# Substitutions in a minibinder against a Bacteroidota thioredoxin-like protein

Target, a thioredoxin-like protein from Bacteroidota (possibly one domain of it): MKFIFLLFISFLTPPAIWSGNFNETAKIAKSSNKLILINFSGSDWCGPCIRLKNEIFVTEVFEKFASENLLLVRADFPRQKKNKLPEAQVKLNETLAERYNNDGKFPFTLLVNSEGKILKTWDGLPKENAAQFVKQLEALSQKK

Starting binder, 90 residues: DFYYYYEYLYQLRFRMKRKPFKGGGRKARRFEILKEMLEELFDELDDLMDELEENEEKGNYEAVRRIRRKIIRVTIKILIVAILMIILAQ

Backbone model:
Amino acid sequence: MKFIFLLFISFLTPPAIWSGNFNETAKIAKSSNKLILINFSGSDWCGPCIRLKNEIFVTEVFEKFASENLLLVRADFPRQKKNKLPEAQVKLNETLAERYNNDGKFPFTLLVNSEGKILKTWDGLPKENAAQFVKQLEALSQKK
Amino acid sequence: DFYYYYEYLYQLRFRMKRKPFKGGGRKARRFEILKEMLEELFDELDDLMDELEENEEKGNYEAVRRIRRKIIRVTIKILIVAILMIILAQ
């Protein structure tokens, strides 16, 4: 029974992996020739951030595209004590925000290359649905 | 809606925490004091928001009304301190 359950899980499409470390992700992006999607979120206070996650980032169409074609970085800024991040992660998120989100936009999403050059930004909840959002990412990933 | 204003205030916190000051001397000292005051007020606001959520779940509407009044008072202080920081930084 235990081995059958583990084998079943291994055949499911895994959820997309969101890194908390941009610098390490950028090194992987350079060696793998992939773009990086950065998302700034307030997971326990920002309604549009929660909608963005639920309407785009957890969808099958996004997770399949992202797992094959992108590296993902999330900088979260929760307020509730029960959701408090480790100090090291807070420092990473603040450093990334100093670089890319000094204006304090939430949600704020960027597509960057391995050198950190901005290719596109989405300020707030995108107007596009998940499929349309992925088509934008696909077009940007194919252009040189 | 009350929670929409909180989202705006938290974005204000984020921006003001990172606001530079280009002067020196006594003005720079005063600007840093205002930053510290602002962070203390936001810490108080966070505690009040947690307390509000808890009492709303319990249905303790007497406590909810009292907590909302405290949130209003702290919010006014936040806005005053933020305005002083903006004026001082000009």

The site consists mostly of target loops, carrying W45, C46, F77, R79, K81 and N101 to F106, with helical residues G47, P48, E94, A97 and E98 alongside. The binder initially lays helix 1 across this surface, while acidic residues on helix 2 meet the target's R79 and K81.

All structures and outcomes here are computed, so a design's score reflects a prediction, not an experiment. Each round is compared with the working design, the best so far, and every substitution is in the binder.

## Round 1: F14Y

F14Y ranks higher and becomes the working design. In helix 1, F14 lies against the target's F77, A97, G104 and F106; tyrosine keeps only the two aromatic partners. Binder Q11 gains a hydrogen bond to the target's F106 backbone and binder R18 reaches N102, while binder Y6 leaves R79. The benefit may come from this resettling.

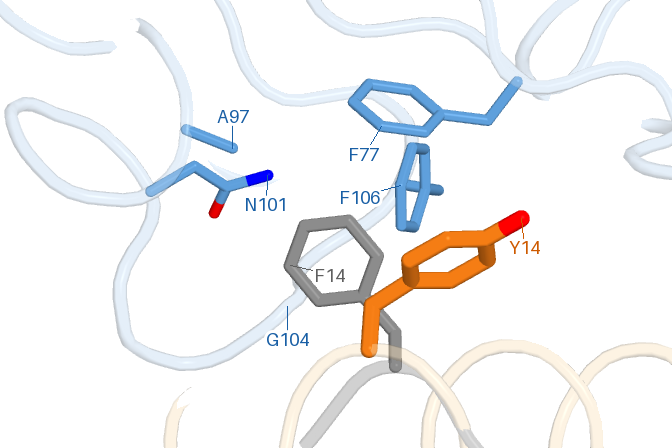
F14Y near target F77, A97, G104 and F106, with the old side chain gray, the new one orange and target residues blue. The close-ups each come from a single predicted structure, whose polar contacts are dashed; only those that persist from model to model count as bonds in the text.

## Round 2: K17E

K17E is predicted to bind far worse. Binder K17, in helix 1, forms a salt bridge with target E94, and the variant has no reliable placement on the target. Putting two acids face to face probably turns attraction into repulsion.

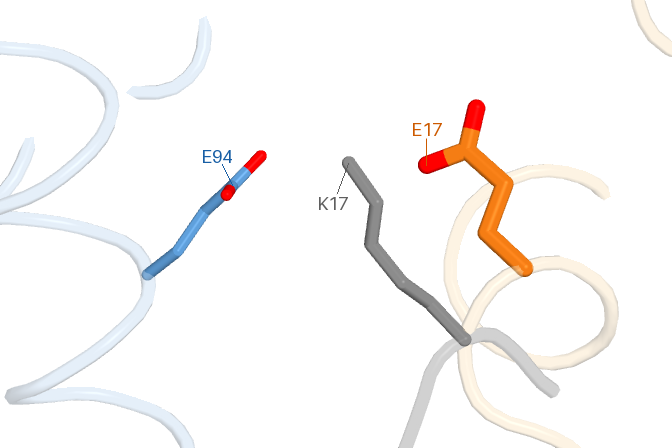
K17E beside target E94.

## Round 3: D50W

By the score, D50W is far inferior. Binder D50, in helix 2, pairs with target R79, whereas the variant cannot be positioned with confidence. A bulky, uncharged indole may be a poor fit beside this basic loop.

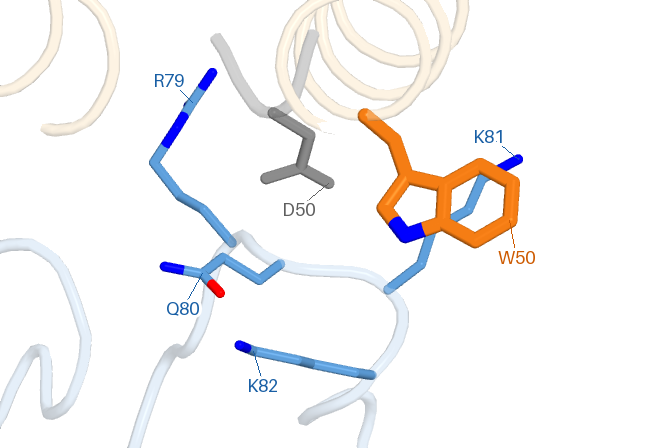
D50W with target R79, Q80, K81 and K82.

## Round 4: Q11R/R13Y

Q11R/R13Y is computed to be favorable, and both are carried forward. Like Q11, binder R11 contacts target W45 and hydrogen-bonds to the F106 backbone. Y13 grazes target R79, where R13 had no consistent partner.

Binder Y14 now hydrogen-bonds to R79, whose salt bridges pass from binder D50 and E53 to D46; E53 pairs with target K82 instead. The gain cannot be assigned to either substitution alone.

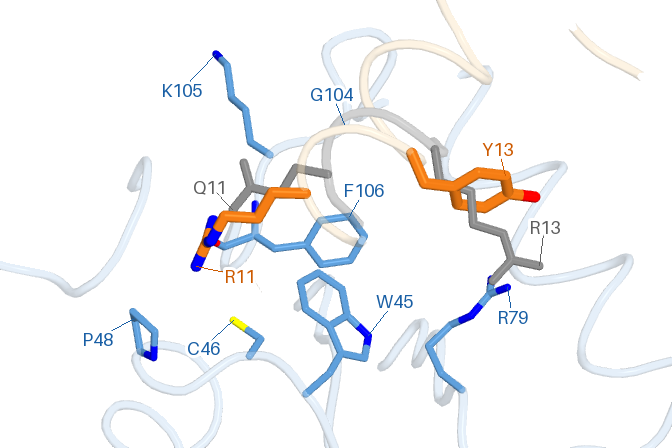
Q11R/R13Y with target W45, R79 and F106.

## Round 5: E7L

E7L ranks far lower. Binder E7, in helix 1, rests on target W45 and C46 and hydrogen-bonds to the G47 backbone. Leucine touches W45 and F106, but its side chain cannot hydrogen-bond. The binder shifts, breaking the R11 bond to the target's F106 backbone and the Y10 contact with R79, which suggests that E7 helps hold the helix in register.

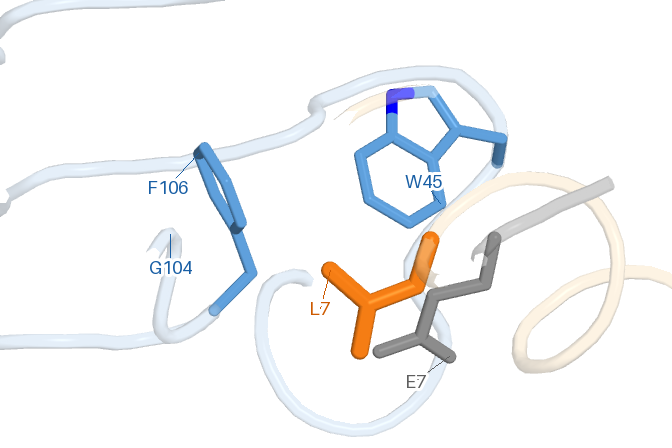
E7L near target W45, G104 and F106, with the old binder laid onto the new pose.

## Round 6: E7D

E7D is predicted to bind worse. Aspartate preserves the charge and the bond to the target's G47 backbone but, one methylene shorter, no longer rests on W45 or C46. Glutamate's length therefore appears to matter too.

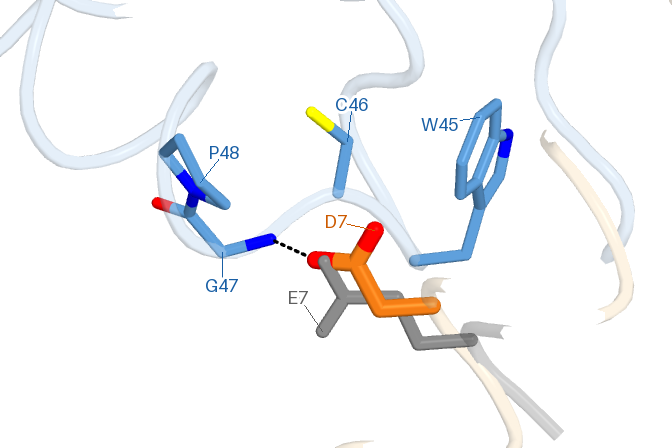
E7D beside target W45, C46, G47 and P48.

## Round 7: E7S

The score puts E7S below the working design. Serine still touches target W45 but loses C46 and the G47 bond, probably for lack of reach. Hydrogen bonds from binder R11 and D50 to the target backbone at F106 and K81, respectively, also disappear.

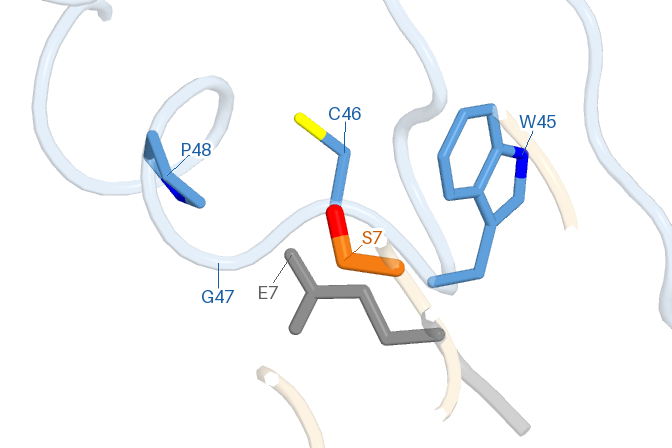
E7S beside target W45, C46, G47 and P48.

## Round 8: Y14F

Y14F, a return to the original residue, is computed to be unfavorable. The ring stays against target W45, F77 and F106 but loses its contact and hydrogen bond with R79. Binder E53 also parts from target K82. Tyrosine is thus preferred in two backgrounds, here plausibly because its hydroxyl engages R79.

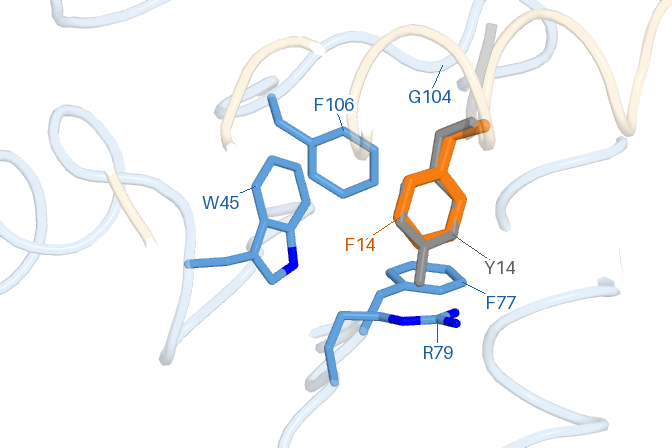
Y14F among target W45, F77, R79 and F106.

## Round 9: R18E/F42Y

R18E/F42Y is far inferior by the score, and its binding mode is uncertain. Binder R18, late in helix 1, pairs with target E94 and lies on A97 and N102, while F42 in helix 2 only brushes R79. Charge reversal beside E94 is the likelier cause, though the two changes are not separated.

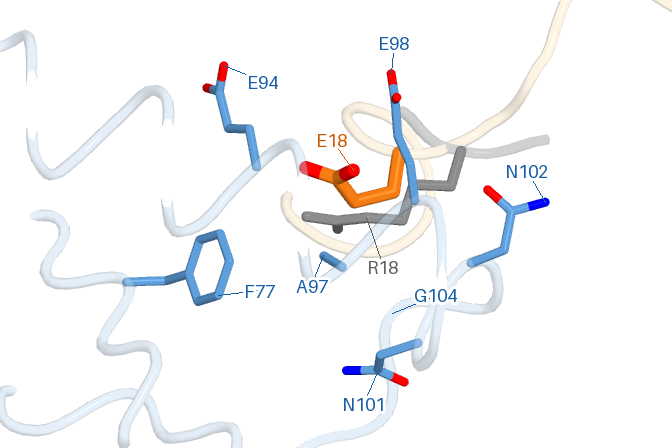
R18E near target E94, A97, E98 and N102.

## Round 10: E7R

E7R is predicted to bind far worse. Arginine touches target W45 and P48, giving up C46 and the G47 bond; unlike glutamate, it cannot accept a hydrogen bond from a backbone NH. As with leucine, the binder moves, pulling R11 off target W45 and the F106 backbone, and Y10 off R79.

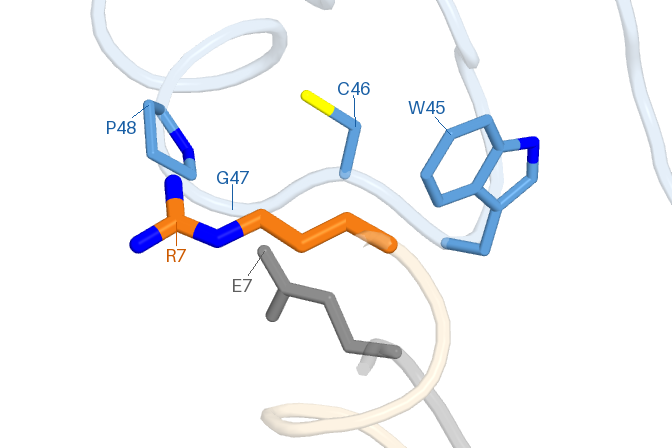
E7R beside target W45, C46, G47 and P48.

## Round 11: Y13E

Y13E ranks lower. Glutamate turns a marginal contact with target R79 into a salt bridge, but binder Y14 loses W45 and its bond to R79, moving toward target N101 and G104. Binder E7 also loses its G47 bond. These losses seem to outweigh the new charge pair and a new bond from binder R15 to the target's D103 backbone.

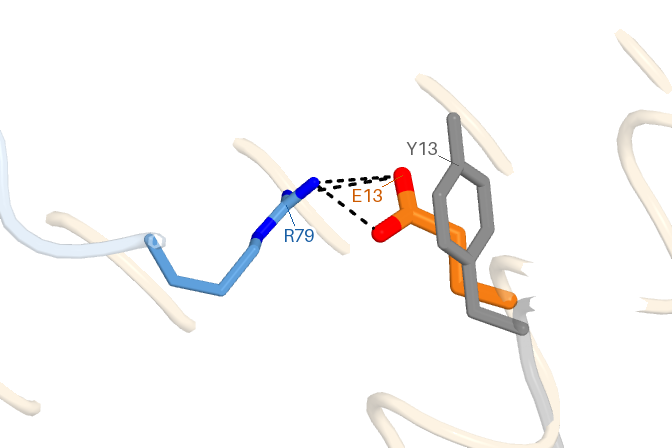
Y13E beside target R79.

## Round 12: R18K

R18K is computed to be strongly unfavorable. Arginine's contacts with target E94, A97 and N102 give way to an unreliable arrangement, although the positive charge remains. Lysine lacks the broad, flat guanidinium group, so shape may count for more than charge here.

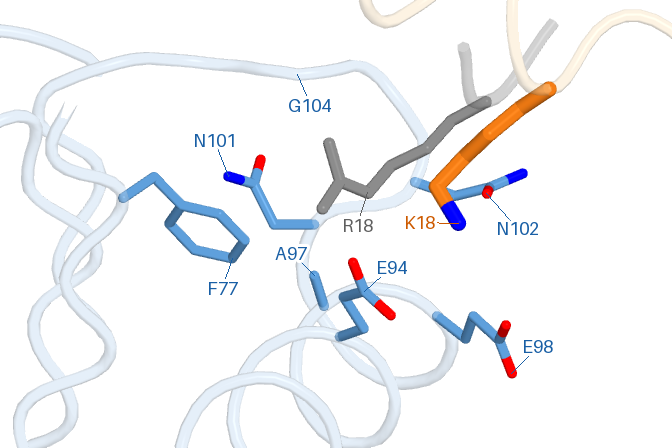
R18K near target F77, E94, A97 and N102.

## Round 13: R18Q

R18Q also ranks far lower, without a dependable pose. Glutamine is neutral and shorter than arginine, so it cannot form the salt bridge to target E94 and probably covers less of A97 and N102.

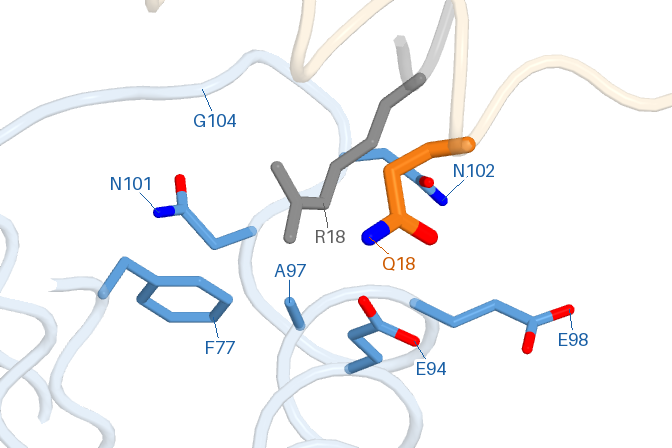
R18Q near target F77, E94, A97 and N102.

## Round 14: Y10D/Y13E

For Y10D/Y13E, predicted binding is far worse and the binder's position is unresolved. Binder Y10 spans target W45 and R79, while Y13 only skims R79. Y13E alone does less damage, suggesting that replacing the Y10 ring with a small acid adds to the loss, at least in this combination.

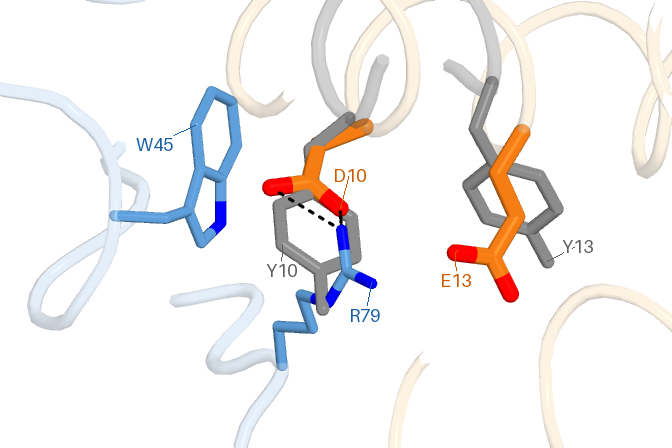
Y10D/Y13E with target W45 and R79.

## Round 15: R18F

R18F is superior by the score and joins the working design. Phenylalanine gives up the salt bridge but still touches target E94, A97 and N102, and adds F77 and F106. The ring plausibly supplies arginine's flat surface while better matching these aromatic neighbors.

Binder K17 now also lies against target E94, K19 pairs with D103, and P20 meets N102. On helix 2, D50 and E53 lose their links to target K81 and K82.

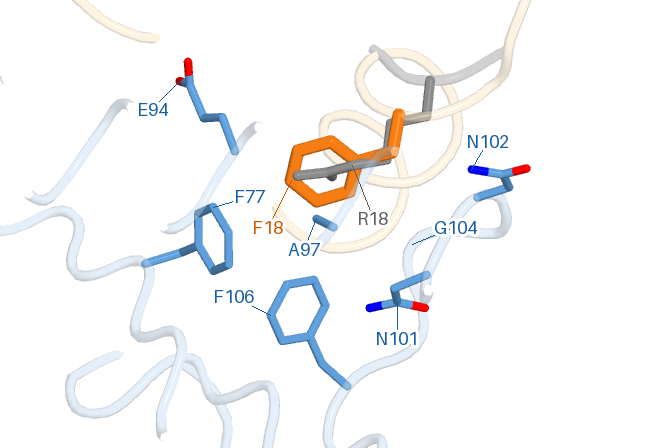
R18F among target F77, E94, A97, N102 and F106.

## Round 16: F18D

F18D is predicted to bind far worse, with no trustworthy placement. Aspartate removes the ring that covers target F77, A97 and F106 and brings negative charge toward E94. Both effects probably contribute.

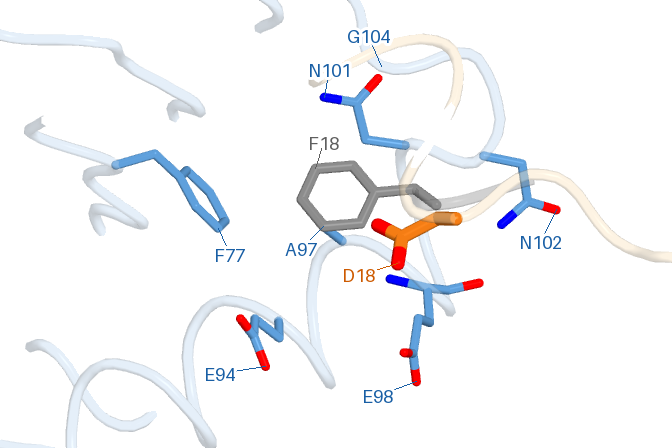
F18D near target F77, E94, A97 and N102, with the variant laid onto the earlier design's pose.

## Round 17: Y3Q

Y3Q ranks about level with the working design and is not kept. Binder Y3, at the start of helix 1, touches target W45. Glutamine retains that contact and adds D44, while binder F2 reaches target Q80. This edge position does not seem to need a ring.

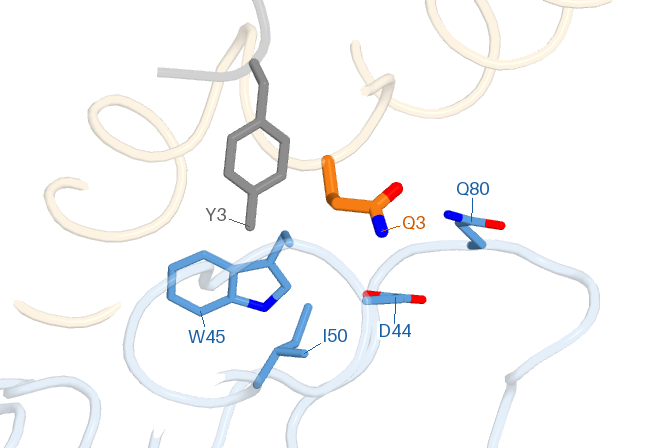
Y3Q near target D44, W45 and Q80, with the old binder laid onto the new pose.

## The resulting design

The best design, from round 15, carries Q11R/R13Y/F14Y/R18F. It ranks far higher than the start, and its interface is predicted with confidence.

Final sequence: DFYYYYEYLYRLYYRMKFKPFKGGGRKARRFEILKEMLEELFDELDDLMDELEENEEKGNYEAVRRIRRKIIRVTIKILIVAILMIILAQ

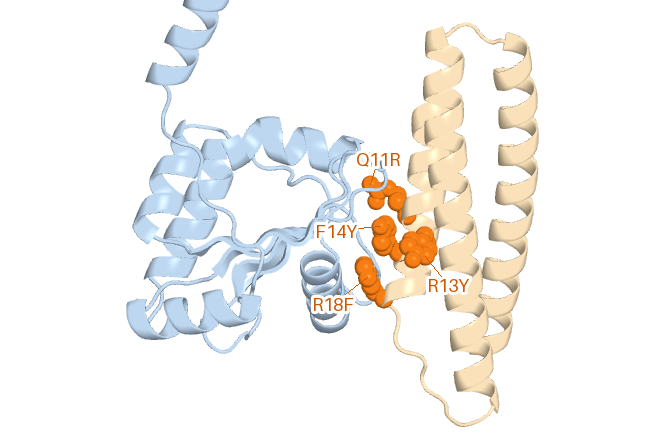
The final complex, with the target pale blue, the binder pale orange and side chains that differ from the start as orange spheres.

## What the target wants

The predictions favor a helix that lays aromatic side chains across the target's W45, F77, R79 and F106. Binder Y10 spans W45 and R79, and position 14 prefers tyrosine, which both packs and hydrogen-bonds to R79. Position 18 appears to need a large, flat group: phenylalanine does best, followed by arginine, while lysine, glutamine and aspartate fare much worse.

Polar contacts frame these rings. Glutamate is favored at binder position 7, where it both touches target W45 and C46 and bonds to the G47 backbone. Binder R11 bonds to the target's F106 backbone, K17 and K19 pair with E94 and D103, and D43 and D46 pair with R79. Of these five, only K17 is tested on its own. Position 3 tolerates glutamine.

The predictions argue against acids at binder positions 17 and 18, tryptophan at 50, and shorter, hydrophobic or basic replacements for E7. They also disfavor glutamate at 13, where an extra salt bridge comes at the expense of the contacts made by E7 and Y14.